Q: The target is a bacterial transglycosylase SLT domain-containing protein, possibly just one domain of it: MGLCQFMPGTWDQIAGELDFPANASAFAPELSIEAAAYYMGRLRAQWSAPRPETDRHSLALASYNGGLGNILAAQAKCQGANGYEQIITCLPQVTGAHSRETINYVDHVWRYFKIMLLGD

The starting design is a 69-residue minibinder: MFERLVRRKVEEARRSPEPPEEFLEELAMLIFLYAFAVDAGLLSPEEEREFLEALRELARAIREKMRRQ

Computed backbone of the complex, before any changes:
Amino acid sequence: MGLCQFMPGTWDQIAGELDFPANASAFAPELSIEAAAYYMGRLRAQWSAPRPETDRHSLALASYNGGLGNILAAQAKCQGANGYEQIITCLPQVTGAHSRETINYVDHVWRYFKIMLLGD
Amino acid sequence: MFERLVRRKVEEARRSPEPPEEFLEELAMLIFLYAFAVDAGLLSPEEEREFLEALRELARAIREKMRRQ
């Protein structure tokens, strides 16, 4: 099995919200993927201000990987910028070198999207 | 399980009068779930291939809708 993809408190909260059995494992494939879909939906909803859907999805992906609070802090440091590309330029001021992991994660996910949509 | 879910979406994309943009958002979510499942080690190699193959079919269906507009 791979590493747990949720912060410790996050799984417990989501599992409770979805009424999972008390013995549910974060490594159970079906439950973990259901929890991930639910959590991503909540993250997208947090970025509720009008913006292009690609920016909303990118901000949600960045929040998933780097922490919602950190991405919100980056937005504040970029004077409330609304776009993902602007906001992420300030993420190094919040998370330092770890910002590269978050940026690379978002790029990684969009690479799948571009390959599938444009490729053979 | 996931491959079957995605293939249902392929049929919906091909039959639906909805514009392709609606299905692009769904594709983006499904690709996130694929990446999540791969990163978490939740899928066998066969399951990864099946899920990926289904996602490619969905992308094809969306491209076909885009060409018809």
């Amino acid at each position: 099995m791979g590493l747990c993809q949720f912060m410790p408190g996050t799984w417990d909260q989501i599992a409770g919200e979805l009424d999972f059995p008390a013995n549910a494992s974060a490594f159970a494939p079906e439950l973990s993927i259901e929890a991930a879909a639910y959590y991503m939906g909540r993250l997208r909803a947090q970025w509720s201000a009008p913006r292009p859907e690609t920016d909303r999805h990118s901000l949600a992906l960045a929040s998933y990987n780097g922490g919602l609070g950190n991405i919100l802090a980056a937005q504040a440091k970029c004077q409330g910028a609304n776009g993902y590309e602007q906001i992420i330029t300030c993420l190094p001021q919040v998370t330092g070198a770890h910002s590269r992991e978050t940026i690379n994660y978002v790029d990684h996910v969009w690479r799948y999207f571009k390959i599938m949509l444009l490729g053979d | 399980m996931f491959e079957r879910l995605v293939r249902r979406k392929v049929e919906e994309a091909r039959r639906s009068p909805e514009p392709p943009e609606e299905f692009l958002e769904e594709l983006a979510m499904l690709i996130f779930l694929y990446a999540f499942a791969v990163d978490a080690g939740l899928l066998s190699p066969e399951e990864e291939r099946e899920f990926l193959e289904a996602l490619r079919e969905l992308a094809r269906a969306i491209r076909e809708k885009m060409r018809r507009q």

Where do they meet?

A: On a mostly helical surface of the target, running from Ile33, Ala36 and Met40 past His57 and Tyr64 to Tyr112, Phe113, Met116 and Leu117. The binder lays its second helix across this surface, with its third helix beside target Met116 and Leu117 and its N-terminus near target Glu30. All structures and effects here come from comparing computer predictions, and none is measured.

Q: The starting design is our first template. What happens with F2L, L24Y and I31L together?

A: Binder Phe2 touches target Glu30 and Ile33, Leu24 lies against target Phe113 and Leu117, and Ile31 sits among target Tyr112, Phe113 and Met116. The mutant is predicted to bind more weakly, so the template stays. Binder Tyr24 and Leu31 keep the same partners, while Leu2 loses target Glu30. Elsewhere, binder Glu25 gains a salt bridge to target Arg44, but binder Leu33 parts from target Ile33. The new shapes may fit less well, though no single change can be blamed.

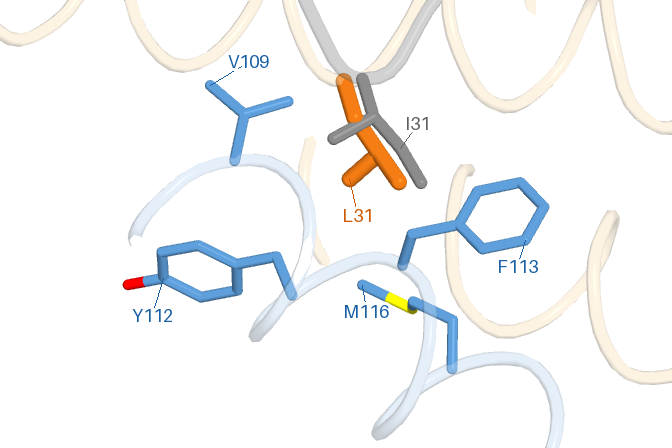
I31L beside target Val109, Tyr112, Phe113 and Met116, with the old side chain gray, the new one orange and target residues blue. Throughout, dashed lines are the polar contacts of just the one model drawn; some don't hold up in repeat predictions, and the text doesn't count them.

Q: What about R56E?

A: Arg56, on the binder's third helix, only grazes target Met116. The change is predicted to be neutral and is not kept. The glutamate has no lasting target contact, which probably explains why reversing the charge matters so little.

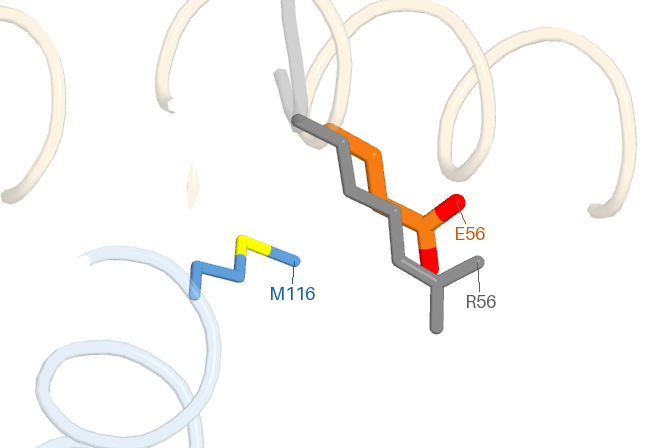
R56E with target Met116.

Q: And A13V?

A: Ala13, on the binder's first helix, makes no consistent contact with the target. Computed binding stays about level, and the template is unchanged. Valine finds no partner either. A salt bridge appears between binder Glu25 and target Arg44, without evident benefit.

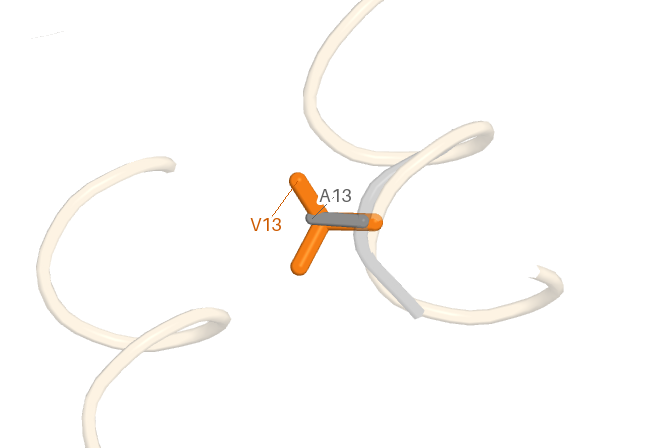
A13V, with no target residue near enough to draw.

Q: What do M1F, I31Q and L42Q do?

A: Binder Met1 touches target Glu30, Ile31 rests on the patch around target Phe113, and Leu42, in the loop after the second helix, meets target Phe27, Pro29 and Ile33. This mutant is predicted to bind far worse and is dropped. It has no reliable placement on the target. A polar glutamine in a hydrophobic patch is a plausible cause, but the other changes may contribute.

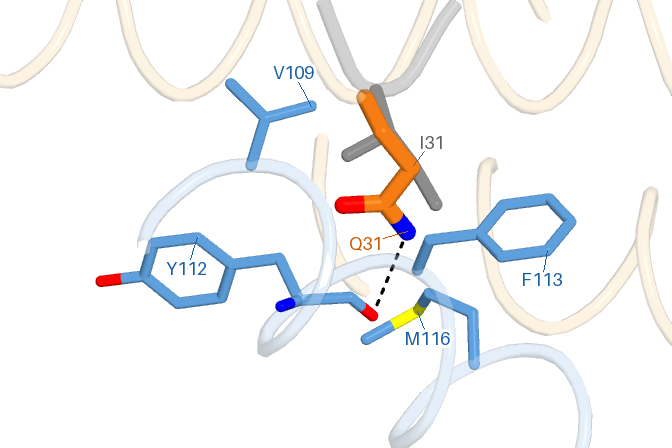
I31Q with target Val109, Tyr112, Phe113 and Met116.

Q: How does A37I fare?

A: Ala37, on the binder's second helix, sits against target Ile33. The change is predicted to destabilize the complex, so alanine stays. Isoleucine touches the same residue, but nearby contacts shift: binder Leu33 loses target Ile33, and binder Phe36 loses target Phe6. The branched side chain may crowd its neighbours.

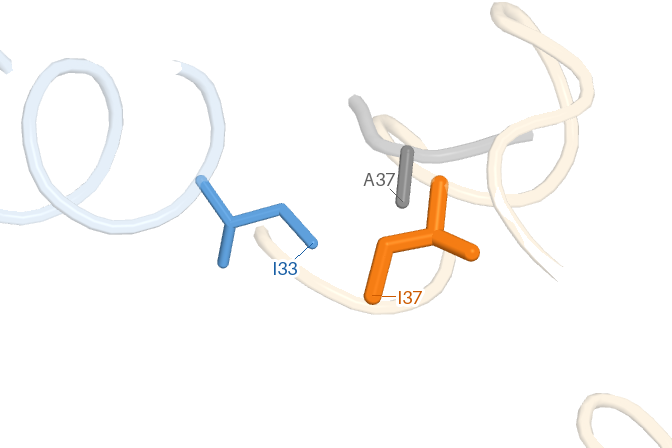
A37I with target Ile33.

Q: What about F2P?

A: Phe2, at the start of the binder's first helix, leans on target Glu30 and Ile33. The mutant is predicted to bind more tightly and becomes the template. Proline keeps only target Ile33, and binder Leu42 trades target Ile33 for Ser32. These contacts do not explain the gain, although proline often suits the first turn of a helix.

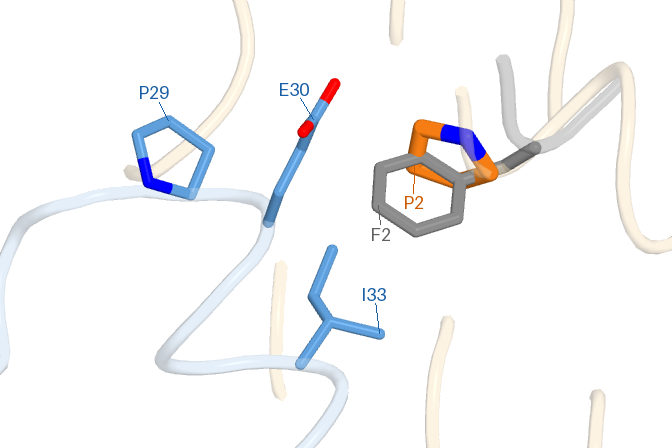
F2P with target Pro29, Glu30 and Ile33.

Q: With that in place, what comes of L24Q, A35I and L42A?

A: Binder Leu24 touches target Phe113 and Leu117, Ala35 on the second helix scarcely reaches target Val109, and Leu42 meets target Phe27, Pro29 and Ser32. Computed binding goes up, and all three changes join the template. Binder Ile35 now nestles against target His108, Val109 and Tyr112, while Gln24 keeps only target Phe113 and Ala42 only target Pro29. Binder Ala28, Ile31 and Phe32 also gain target Trp110, Val109 and Tyr105, respectively, though a few peripheral contacts go. Isoleucine may fill a gap and seat the helix better, but this mutant cannot separate the three effects.

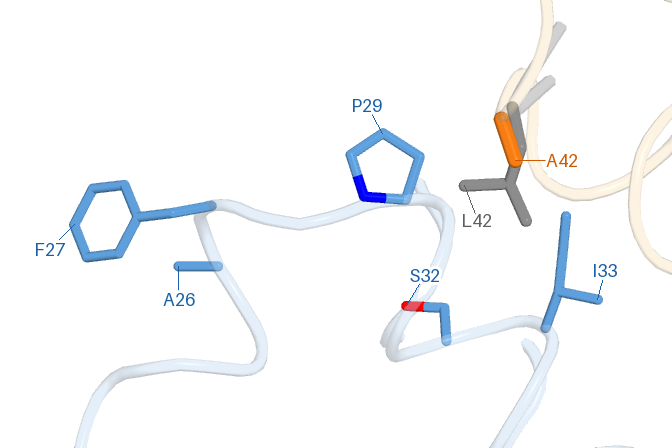
L42A with target Phe27, Pro29, Ser32 and Ile33.

Q: What does E25D do?

A: Glu25, on the binder's second helix, lies near target Glu53, another negative charge. The mutant is predicted to bind about as well as the template and is not adopted. Aspartate touches target Glu53 and carries the same charge, so any repulsion presumably remains.

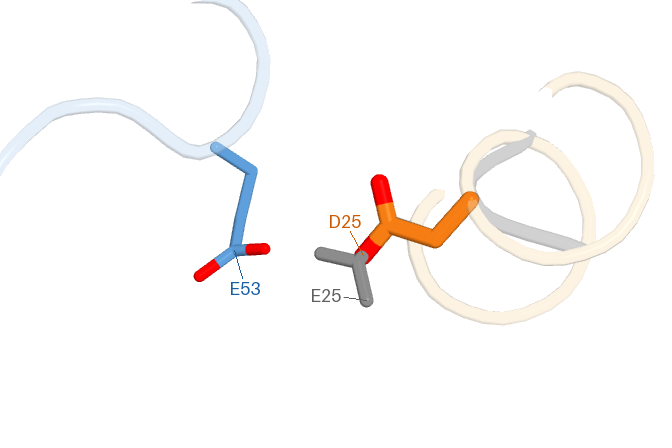
E25D with target Glu53.

Q: And A28S?

A: Binder Ala28 is tucked against target His57, Trp110 and Phe113, and its backbone hydrogen-bonds to that histidine. The change is predicted to be strongly deleterious and is discarded. The binder takes a different pose, with Ser28 touching target Tyr64 and hydrogen-bonding to target Tyr105. Serine is barely larger, so its hydroxyl may be poorly accommodated among the rings of the original site.

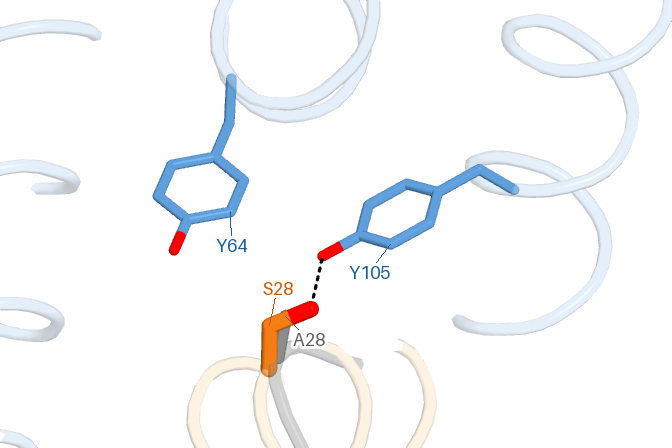
A28S with target Tyr64 and Tyr105, the old binder laid onto the new pose.

Q: What about A28M at the same position?

A: This again replaces the methyl group facing target His57, Trp110 and Phe113. Computed binding goes down sharply, and the template keeps alanine. The binder is repositioned, with Met28 against target Cys4, Gln5 and Tyr64. Being hydrophobic seems insufficient, and the longer side chain probably fits the original site badly.

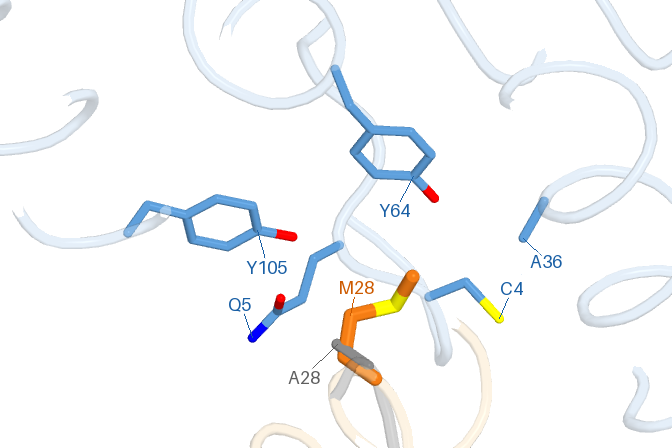
A28M with target Cys4, Gln5, Ala36, Tyr64 and Tyr105, the old binder laid onto the new pose.

Q: How do D39T, L55M and I62V turn out?

A: Binder Asp39, late in the second helix, brushes target Gln5 and Tyr105. On the binder's third helix, Leu55 touches target Met116 and Ile62 touches target Leu117. Together the changes are predicted to destabilize the complex greatly, and none is kept. No dependable pose emerges, so contacts cannot show which change is responsible.

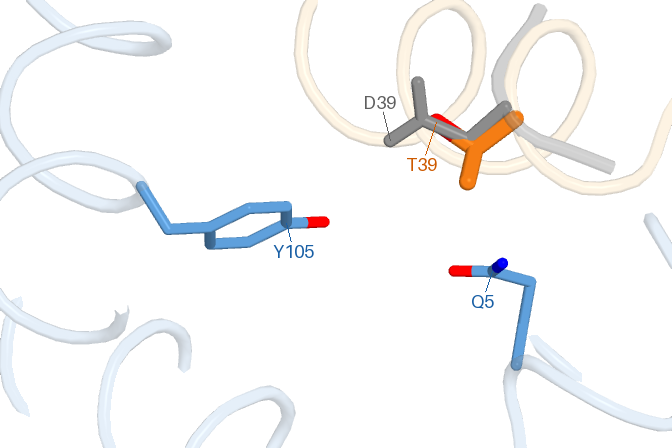
D39T with target Gln5 and Tyr105, the mutant laid onto the template's pose.

Q: What happens with A28E?

A: Binder Ala28 still faces target His57, Trp110 and Phe113. The mutant is predicted to bind worse and is set aside, though the loss is smaller than with serine or methionine. Glutamate stays against those rings, but the backbone hydrogen bond goes and its charge comes near target Glu53. Binder Ile31 and Phe32 also lose target Val109 and Tyr105, respectively. All three replacements suggest a preference for a small, nonpolar residue, but the contacts do not explain why glutamate costs least.

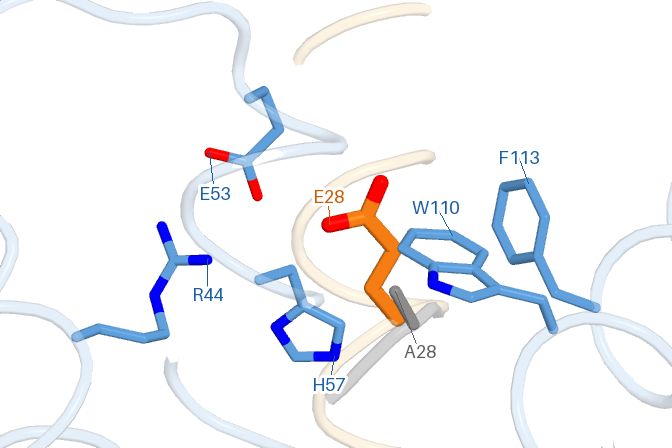
A28E with target Arg44, Glu53, His57, Trp110 and Phe113.

Q: What about L33Y, I35V and L52R?

A: Binder Leu33 covers target Ile33, Ala36 and Ala37, Ile35 meets target His108, Val109 and Tyr112, and Leu52 on the third helix skims target Met116. This mutant is predicted to bind much more weakly, leaving the template as it is. In a different pose, binder Tyr33 lies on target Phe113, Met116 and Leu117, Val35 lies on target Ala37 and Met40, and binder Arg52 has no steady partner. Enlarging one flank of the second helix while trimming the other may spoil the original fit.

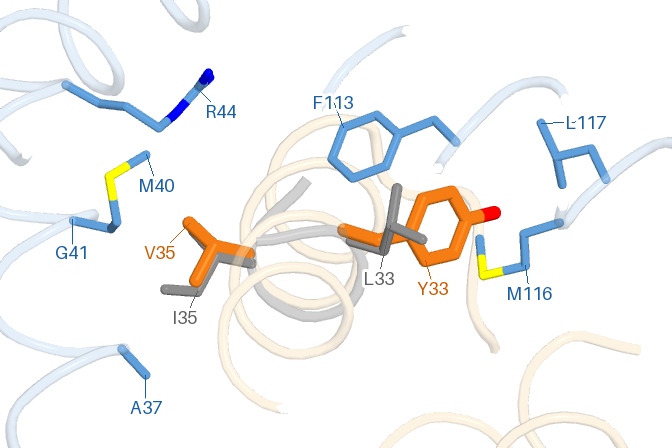
I35V and L33Y with target Ala37, Met40, Phe113, Met116 and Leu117, the old binder laid onto the new pose.

Q: And F36V?

A: Phe36, on the binder's second helix, reaches target Gln5, Phe6, Ser32, Ile33, Ala36 and Tyr64. The change is predicted to be neutral, and the template retains phenylalanine. Valine holds on to target Tyr64 alone. The contacts do not account for this tolerance, a reminder that touching many residues need not make a side chain essential.

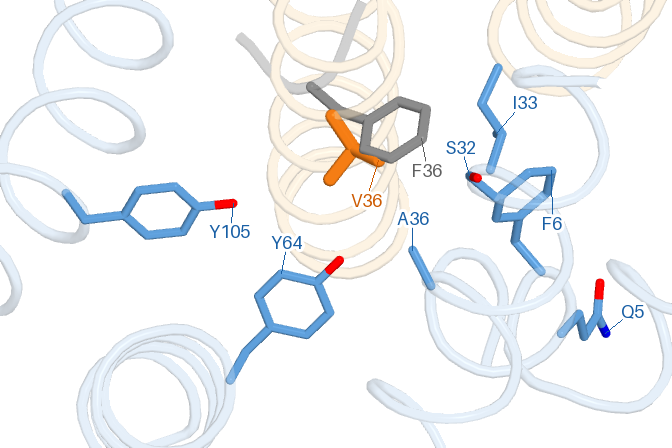
F36V with target Gln5, Phe6, Ser32, Ile33, Ala36 and Tyr64.

Q: What is the effect of L27E, L33I and R63I?

A: Binder Leu27 rests on target Phe113 and Leu117, and Leu33 on target Ile33, Ala36 and Ala37. Binder Arg63 touches target Leu117 and hydrogen-bonds to the backbone of target Met116. Computed binding goes down steeply, and the mutant is dropped. Its position on the target is uncertain. A charge on a hydrophobic patch, altered branching and the loss of a hydrogen-bonding side chain could each contribute.

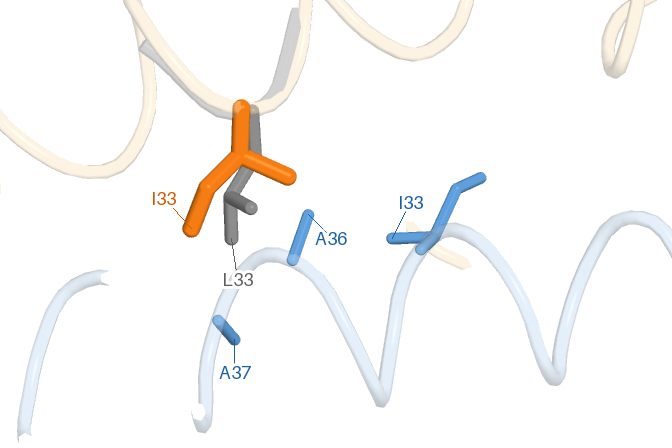
L33I with target Ile33, Ala36 and Ala37, the mutant laid onto the template's pose.

Q: How about I31A, Y34F and D39S?

A: Binder Ile31 contacts target Val109, Tyr112, Phe113 and Met116, Tyr34 leans on target Tyr112, and Asp39 just reaches target Gln5 and Tyr105. The combination is predicted to be highly deleterious and is not carried forward. There is no trustworthy pose to inspect. Removing hydrophobic bulk at binder position 31 is a reasonable suspect, but that change is not isolated.

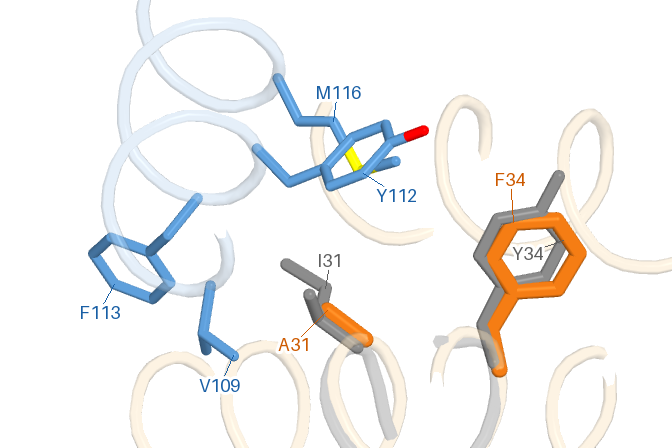
I31A and Y34F with target Val109, Tyr112, Phe113 and Met116, the mutant laid onto the template's pose.

Q: What do L27M, I35V and A37K give?

A: Binder Leu27 touches target Phe113 and Leu117, Ile35 touches target His108, Val109 and Tyr112, and binder Ala37 touches target Ile33. The mutant is predicted to bind far worse, so the template stands. The binder settles differently, with Met27 on target Leu3 and Ile33, Val35 on target Ala37 and Met40, and Lys37 grazing target Leu117. A long, charged lysine may not suit a spot where isoleucine is also unfavorable, though the other changes could matter as much.

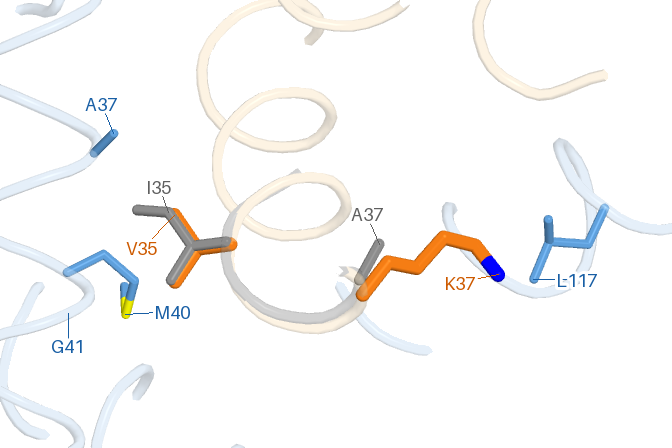
I35V and A37K with target Ala37, Met40, Gly41 and Leu117, the old binder laid onto the new pose.

Q: And I35A on its own?

A: This restores the starting residue where binder Ile35 meets target His108, Val109 and Tyr112. It is predicted to destabilize the complex severely, so isoleucine stays. Alanine makes no stable contact, and binder Gln24, Leu27 and Ile31 lose target Phe113, Leu117 and Val109, respectively. The isoleucine appears to anchor the helix, which supports a major role for A35I in the earlier gain.

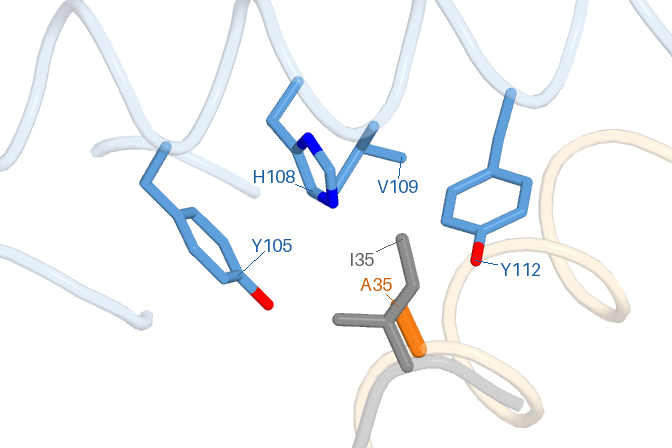
I35A with target Tyr105, His108, Val109 and Tyr112.

Q: Which design comes out best overall?

A: The template carrying F2P, L24Q, A35I and L42A. It is predicted to bind far better than the starting design, and its interface is modelled with confidence.

Its sequence is: MPERLVRRKVEEARRSPEPPEEFQEELAMLIFLYIFAVDAGALSPEEEREFLEALRELARAIREKMRRQ

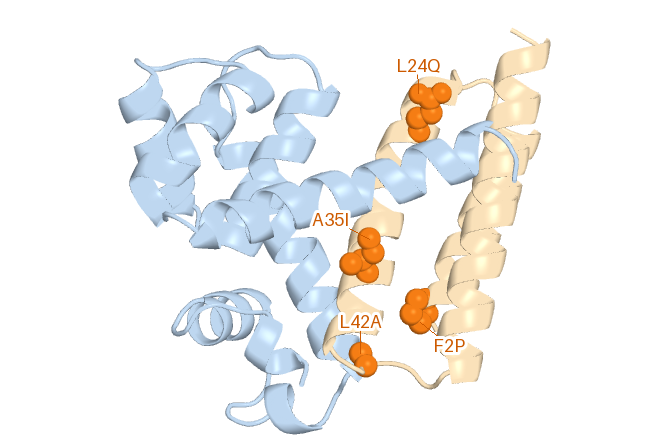
The whole final complex, with the target pale blue, the binder pale orange and side chains that differ from the start as orange spheres.

Q: What does this target want from a binder?

A: The predictions favor a helix with a closely fitted hydrophobic face. The clearest preferences are at binder position 35, a substantial nonpolar side chain such as isoleucine against target His108, Val109 and Tyr112, and at position 28, alanine against target His57, Trp110 and Phe113. Alanine is also favored over isoleucine at binder position 37, and proline over phenylalanine at position 2.

Binder Leu27, Ile31 and Leu33 extend the hydrophobic face and look worth preserving, though the evidence comes only from combined changes. Binder Phe32, against target Met40, Leu61 and Tyr64, is never varied. The third helix adds nonpolar contacts to target Met116 and Leu117, with a hydrogen bond from binder Arg63. The changes tried at binder positions 13, 25, 36 and 56 make little predicted difference.

The predictions argue against polar or larger residues at binder position 28, against shrinking position 35 and, less certainly, against polar or charged side chains at positions 27 and 31, which face the hydrophobic patch around target Phe113.